The target is the Tir chaperone of Citrobacter freundii: MSSRSELLLERFAEKIGIGTISFNENRLCSFVIDEIYYISLSDTNDEYMMIYGVCGKFPTDNPNFALEILNANLWFRENGGPYLCYESGAQSLLLALRFPLDDVTPEKLENEIEVVVKSMENLYLVLHNQGITLENEHMKIEEISSNDNKHYYAGR

The starting design is a minibinder of 77 residues: QSYQLRLMRRYREERARNPRFTVKDFLRRVIEKIEADEEPSEEQKRAKPFFEAVVSMPSSSSSSSSASLRERLRPLQ

Predicted structure:
């Protein structure tokens, strides 16, 4: 029996006309938007959908950056939209958004993906205005033939 | 008390008086006060860009992406 998240992905793919997308063996579904916004979907016990935007490599040589990200998350949490986090496997800064799978539509998923993409765009503008450009912030994917050098992407 | 906790307390006081008062409403006011200050503190200067980031995050009802995801989205293997 298909889970609610698997059914949602199926309906979403049908709605936007991109063929079949599905969760891999690690329960991740990955794609790129506008060739620069790397997104991964995951579910949590078929209760919530998680949307991760991979923003780039976290600048570990700048300790003030880490502290400011933590300070900002007080406000991201209160705002209820995407929030910032760190994924240590790929040393990446992520934007994350969670929403419940109860009564969710493909339109809701599409809207939440757009929220994450726009948030990534705005984050880049804020950082660039401070003179900060993340390493790998606009990854290009020319082909997917091996995931060894691609495991630092949150989607794989 | 720390700057961020003082701000959070003030936000929650405003929220208690008006449940429709949002984080974005509050942070816009904070940004305006920092911009009007002739000598903002270093902590205010470091925090402001991230307040701007929170304010700029779209709501879940971003209504019209004129380009559909069909043309913009490419699945990864």
């Amino acid at each position: 029996m298909s889970s609610r998240s698997e059914l949602l992905l199926e309906r979403f793919a049908e709605k936007i006309g991109i063929g079949t997308i599905s969760f891999n063996e690690n329960r991740l579904c990955s794609f790129v938007i506008d060739e620069i916004y790397y997104i991964s979907l995951s579910d949590t016990n078929d209760e919530y959908m998680m949307i991760y935007g991979v923003c780039g490599k976290f600048p570990t040589d700048n300790p003030n950056f880490a502290l400011e990200i933590l300070n900002a998350n007080l406000w991201f949490r209160e705002n209820g939209g995407p929030y910032l986090c760190y994924e240590s496997g790929a040393q990446s800064l992520l934007l994350a958004l969670r929403f419940p799978l109860d009564d969710v539509t493909p339109e809701k998923l599409e809207n939440e993906i757009e929220v994450v993409v726009k948030s990534m765009e705005n984050l880049y503008l804020v950082l660039h205005n401070q003179g900060i450009t993340l390493e790998n912030e606009h990854m290009k994917i020319e082909e997917i033939s091996s995931n060894d050098n691609k495991h630092y992407y949150a989607g794989r | 008390q720390s700057y961020q906790l003082r701000l959070m307390r003030r936000y929650r006081e405003e929220r208690a008086r008006n449940p429709r008062f949002t984080v974005k409403d509050f942070l816009r006011r904070v940004i305006e006060k920092i911009e009007a200050d002739e000598e903002p503190s270093e902590e205010q200067k470091r925090a402001k860009p991230f307040f701007e980031a929170v304010v700029s995050m779209p709501s879940s009802s971003s209504s019209s992406s004129s380009a559909s995801l069909r043309e913009r989205l490419r699945p990864l293997q």

The site has two parts. The binder's three helices gather around a helical face of the target that includes E68, W75, F76 and E78. A serine-rich linker then leads to a tail that pairs with the target strand at S30 to I33. Throughout, a letter and number denote a target residue, while binder residues are identified by position. All structures and binding outcomes here are computational predictions, and none comes from an assay. Each mutant is made from and compared with the reference, the best design so far.

## Mutant 1

The mutations are M to W at position 8, R to H at position 72 and R to F at position 74. The methionine contacts L74, W75 and E78. Position 72 forms salt bridges with D34 and E114, and position 74 with E35. Modeling suggests that the binder roughly retains its affinity, and the reference stands. The tryptophan keeps the methionine's neighbors. The tail loses these salt bridges but keeps its backbone hydrogen bonds, which may matter more.

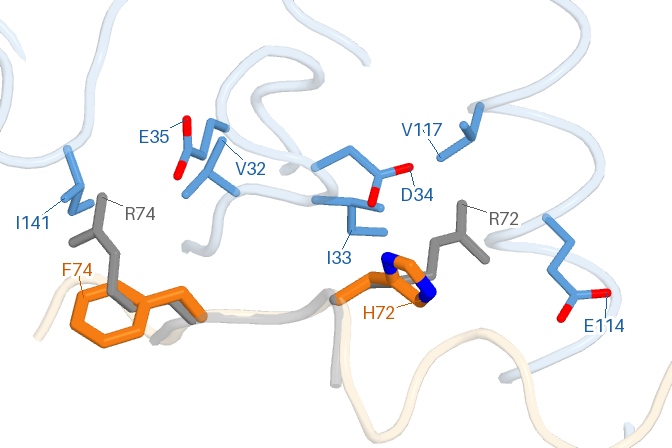
R to H at position 72 and R to F at position 74 near D34, E35 and I141, with old side chains gray, new ones orange and target residues blue. These views use one predicted model apiece and draw its polar contacts as dashes; the discussion ignores those that don't recur across predictions.

## Mutant 2

This mutant combines R to Y at position 46, S to H at position 62 and R to L at position 72. The first arginine pairs with E68, the second with D34 and E114, and the serine grazes N111. Affinity is estimated to be lower than that of the reference. The binder shifts, with tyrosine hydrogen bonding to Q130, histidine to E107, and leucine touching D34 and Y152. These contacts apparently do not repay the lost salt bridges.

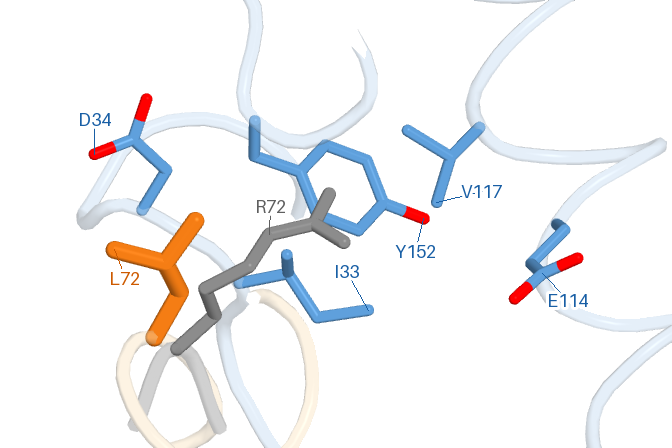
R to L at position 72, with D34, E114 and Y152.

## Mutant 3

The binder receives A to W at position 53, P to Q at position 58 and L to V at position 76. The alanine grazes F76 and V126, the proline rests on V115, K118 and S119, and the leucine contacts S30, F31, Y38 and I141. Predicted binding is down against the reference. Tryptophan reaches L84, L95 and L123, but glutamine only brushes V115 and valine loses Y38 and I141. The losses may outweigh the added burial.

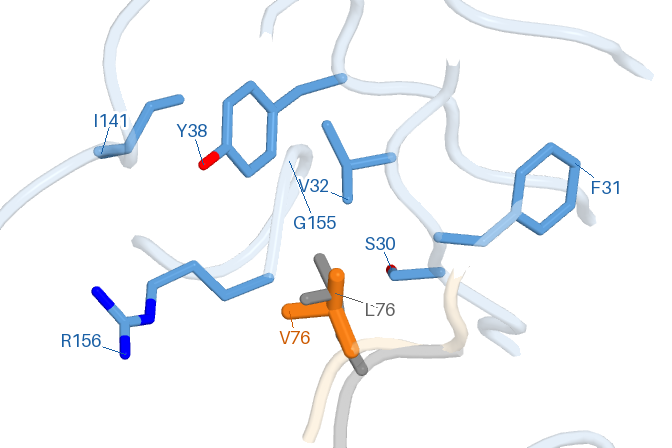
L to V at position 76, with F31, Y38 and I141.

## Mutant 4

The mutations are P to I at position 58, S to H at position 60 and Q to Y at position 77. Of the old residues, only the proline, on the V115 helix, makes steady contact. The predicted outcome is probably a decline. Isoleucine moves to F76 and N79, histidine meets K118, and tyrosine skims T20. Position 50 loses I69 and A72, suggesting that the binder's third helix is unsettled.

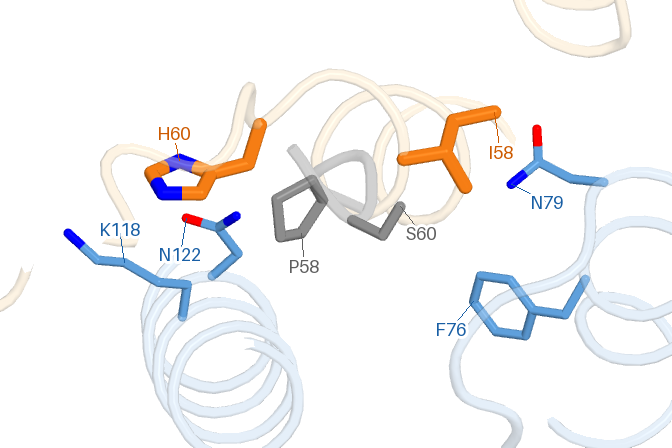
P to I at position 58 and S to H at position 60, with F76, N79 and K118, the old binder overlaid on the new pose.

## Mutant 5

This mutant carries L to D at position 7, M to R at position 8 and L to M at position 73. The first two old residues lie against W75, and the third against F12, F31 and I33. With these mutations, the binder is expected to bind worse. No reliable complex emerges, so the new contacts are unknown. Replacing nonpolar cover on W75 with charges is a plausible cause, though not an isolated one.

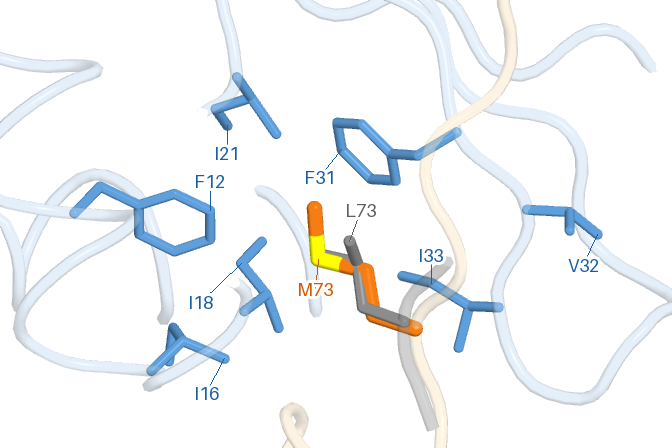
L to M at position 73, with F12, F31 and I33.

## Mutant 6

The single mutation is V to W at position 23, where valine contacts E78 and N79. Modeling suggests a large loss of affinity, and the binder cannot be placed with confidence. The indole is probably too bulky for the space between the binder's second helix and the target.

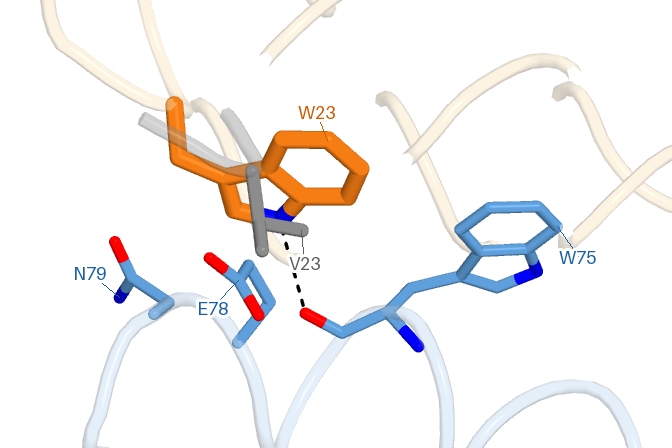
V to W at position 23, with W75, E78 and N79.

## Mutant 7

Here L to I at position 7 joins R to M at position 72 and P to W at position 75. The leucine touches W75, the arginine I33, D34 and E114, and the proline I21. Affinity is estimated to be far lower than that of the reference. Both parts of the interface are altered, and without a dependable structure the cause cannot be assigned.

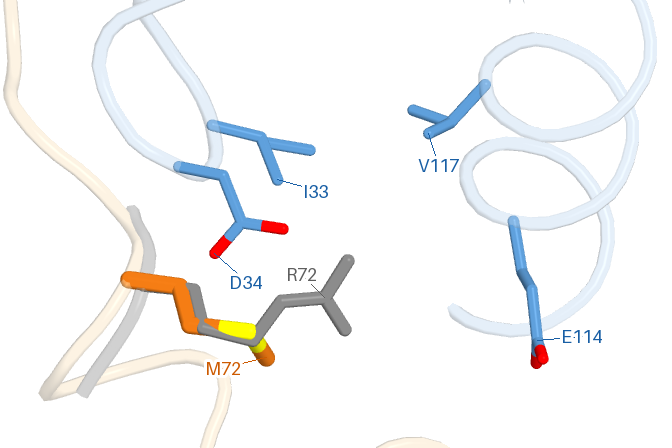
R to M at position 72, with I33, D34 and E114.

## Mutant 8

The mutations are A to V at position 53, S to A at position 65 and L to S at position 76. The first two sites make little or no contact, whereas the leucine sits against F31, Y38 and I141. Predicted binding is sharply down, with no trustworthy pose. Loss of a hydrophobic anchor in the tail may contribute, as may a β-branched valine within a helix.

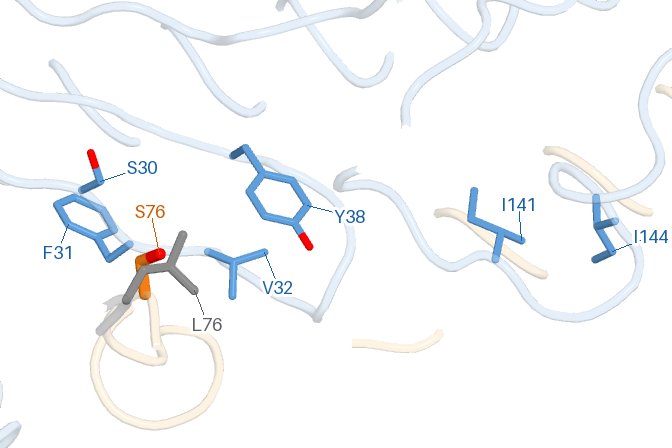
L to S at position 76, with F31, Y38 and I141.

## Mutant 9

P to Y at position 58 is made alone, replacing the ring that rests on V115, K118 and S119. The computed outcome for binding is a decline. Tyrosine hydrogen bonds to N79 instead, and position 56 loses its backbone bond to N122. Like glutamine and isoleucine, it fails to keep proline's contacts, so the compact, rigid ring probably sets the linker's path out of the helix.

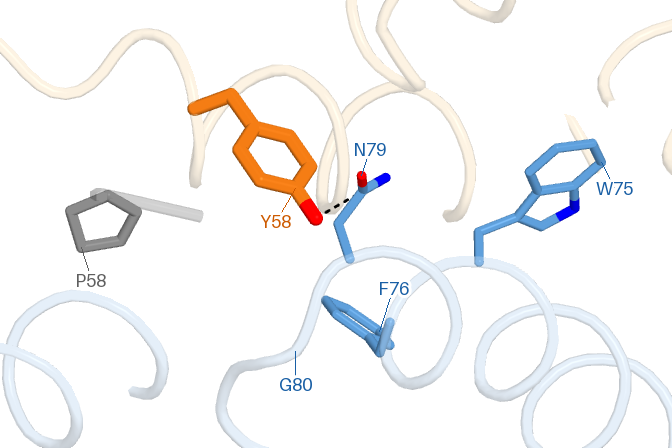
P to Y at position 58, with F76 and N79, the old binder overlaid on the new pose.

## Mutant 10

This mutant combines A to Y at position 53, S to V at position 59 and R to L at position 70. The alanine grazes F76 and V126, the serine grazes V115, and the arginine hydrogen bonds to the I16 backbone. So changed, the binder will probably bind worse, according to the prediction. Tyrosine reaches L84 and L123, valine stays peripheral, and leucine touches I16 and G17 without the hydrogen bond. Position 50 loses A72 and position 57 loses S119, so the new ring may displace its neighbors.

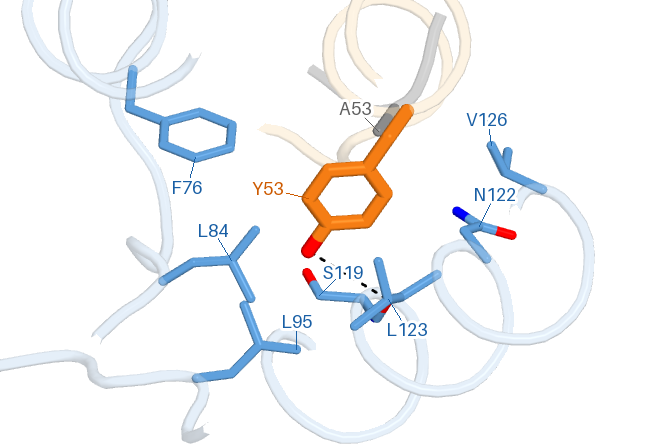
A to Y at position 53, with F76, L84, S119 and L123.

## Mutant 11

S to G at position 61 alters a linker residue with no lasting target contact. Modeling suggests that the binder gains affinity, and this mutant becomes the reference. Glycine makes no steady contact either, but position 23 now touches W75 and position 52 hydrogen bonds to Q130. A more pliable linker may let the helices settle.

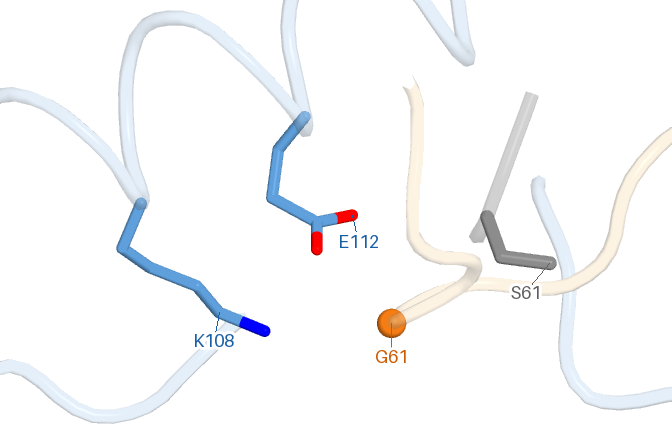
S to G at position 61, with K108 and E112, the old binder overlaid on the new pose.

## Mutant 12

The mutations are K to T at position 48, S to Y at position 60 and R to L at position 74. The lysine grazes Q130, the serine hydrogen bonds to E112, and the arginine pairs with E35. Estimated affinity is close to that of the reference, which is kept. Threonine remains marginal, tyrosine moves to N79 and G80, and leucine preserves the backbone pairing with V32. The E35 salt bridge again appears dispensable.

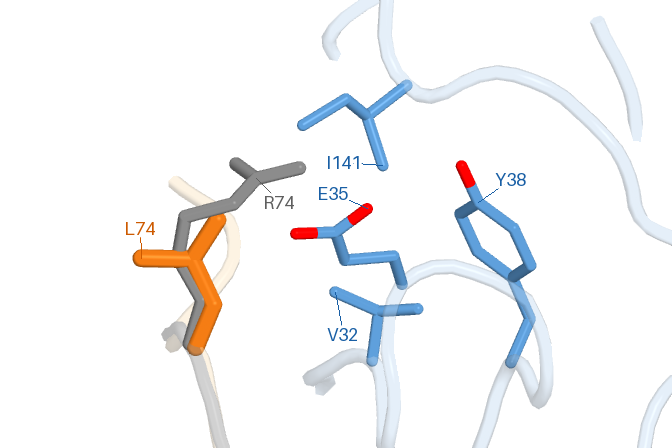
R to L at position 74, with V32 and E35.

## Mutant 13

A to N at position 47 replaces a third-helix residue that scarcely reaches E68. Computed binding is down against the reference. Asparagine only brushes E68 and N71, while position 50 loses F65, and the arginine at position 12 leaves E78 and approaches the like charge of R77. The local contacts explain little, though asparagine's lower helix propensity may contribute.

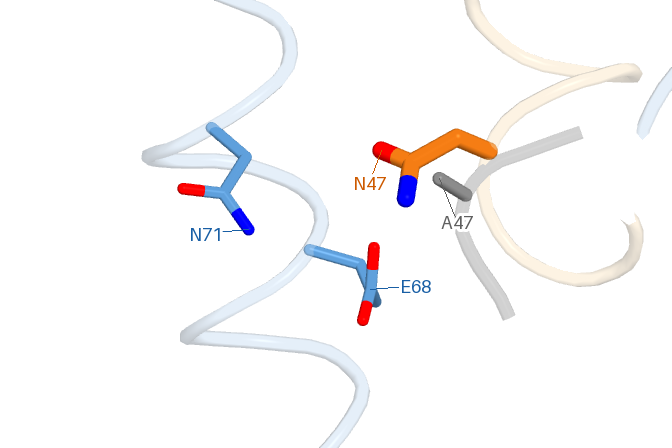
A to N at position 47, with E68 and N71.

## Mutant 14

The binder receives F to M at position 50, S to H at position 64 and R to K at position 74. The phenylalanine sits among F65, E68, I69, A72 and L127, the serine grazes N111, and the arginine pairs with E35. The predicted outcome is a decline. Lysine keeps the salt bridge and histidine gains E114, V115 and K118, but methionine retains only E68 and A72. An underfilled hydrophobic pocket is the likeliest explanation.

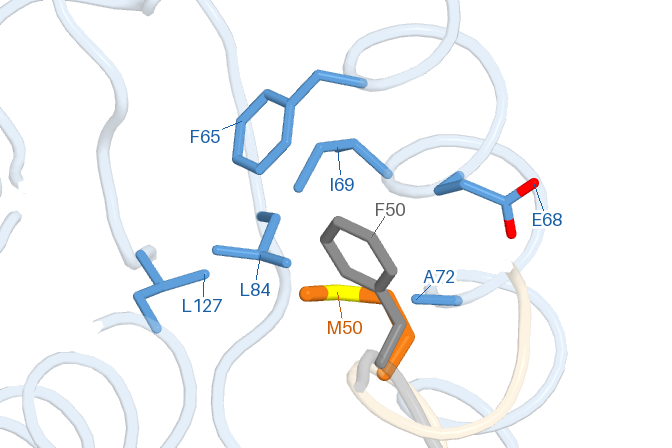
F to M at position 50, with F65, I69, A72 and L127.

## Mutant 15

This mutant carries M to L at position 8, F to W at position 50 and M to Q at position 57. The first methionine contacts L74, W75 and E78, the phenylalanine occupies the pocket at I69, and the second methionine touches F76, L95, S119 and L123. With these mutations the binder is expected to bind better, and all three enter the reference. Tryptophan extends to L84 and L123 and hydrogen bonds to E68. Glutamine bonds to N79 and the P82 backbone, while leucine keeps W75 and E78. Fuller packing and new polar bonds may both contribute.

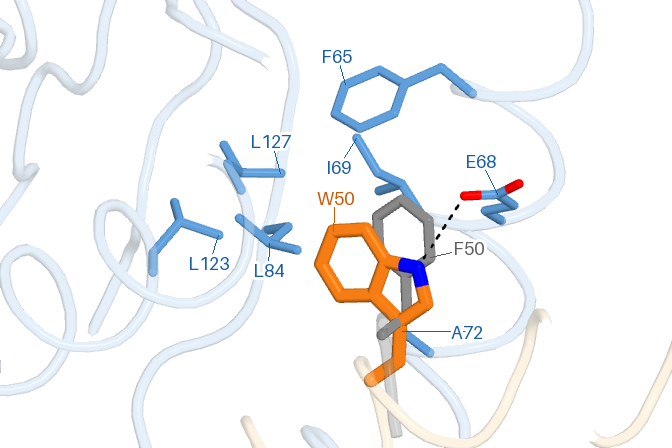
F to W at position 50, with E68, I69, L84 and L123.

## Mutant 16

S to T at position 62 alters a linker residue with a backbone hydrogen bond to N111. Modeling suggests that affinity is about unchanged, and the serine is kept. Threonine only skims N111, while position 64 picks up that residue and position 60 bonds to K108. The linker seems to trade contacts at little cost.

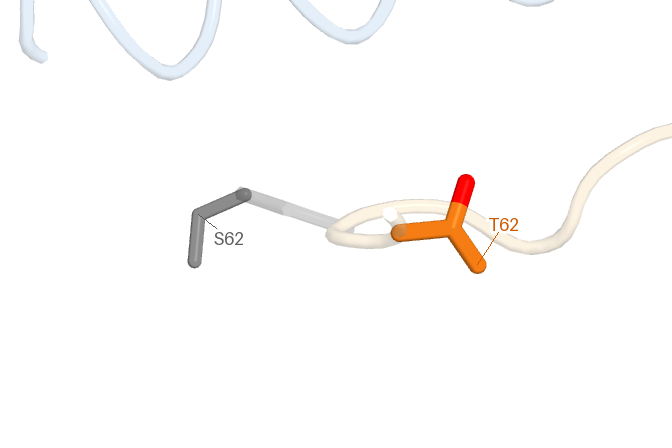
S to T at position 62, the old binder overlaid on the new pose, with no target residue near enough to draw.

## Mutant 17

The mutations are Q to H at position 4, R to E at position 10 and S to A at position 66. The glutamine touches N71 and hydrogen bonds to W75, the arginine has no steady partner on the target, and the serine grazes E114. Affinity is estimated to be slightly higher, and this mutant becomes the reference. Histidine reproduces the glutamine's contacts, glutamate stays clear of the target, and alanine brushes E110 and N111. The contacts do not explain the small gain.

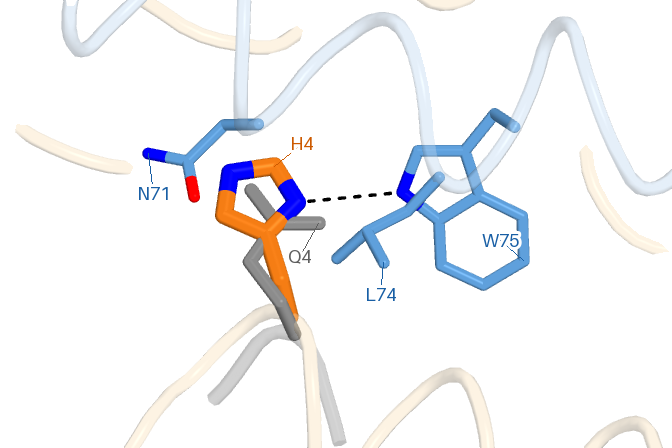
Q to H at position 4, with N71, L74 and W75.

## The resulting design

The best design overall is mutant 17: QSYHLRLLREYREERARNPRFTVKDFLRRVIEKIEADEEPSEEQKRAKPWFEAVVSQPSSGSSSSAASLRERLRPLQ

It accumulates the mutations of mutants 11, 15 and 17 and is predicted to bind far better than the starting design, with moderate confidence in the modeled interface.

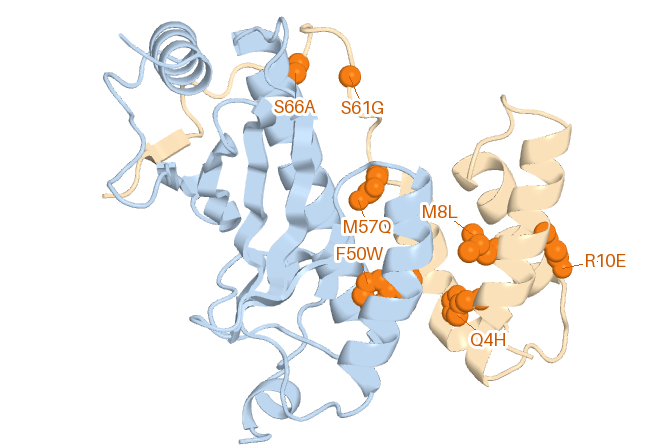
The final complex, with the target pale blue, the binder pale orange and side chains that differ from the start as orange spheres.

The predictions favor a binder that holds both parts of the site. On the helical face, nonpolar residues at positions 7, 8, 23, 26, 27, 51 and 54 surround W75, and position 4 hydrogen bonds to it. Position 50 calls for a large aromatic, with the best designs combining tryptophan there with leucine at position 8 and glutamine at position 57. The linker does best with proline at position 58 and glycine at position 61. In the tail, the favored pattern is backbone pairing at positions 72, 74 and 76, with leucines at positions 69, 73 and 76 covering the hydrophobic surface around F12, F31 and Y38. The side chain at position 74 appears free to vary.

The predictions disfavor tryptophan at position 23, asparagine at position 47 and replacement of the proline at position 58. Less certainly, because these mutations occur only in combination, they also disfavor charges at positions 7 and 8, larger residues at position 53, loss of the ring at position 50 and shorter side chains at position 76.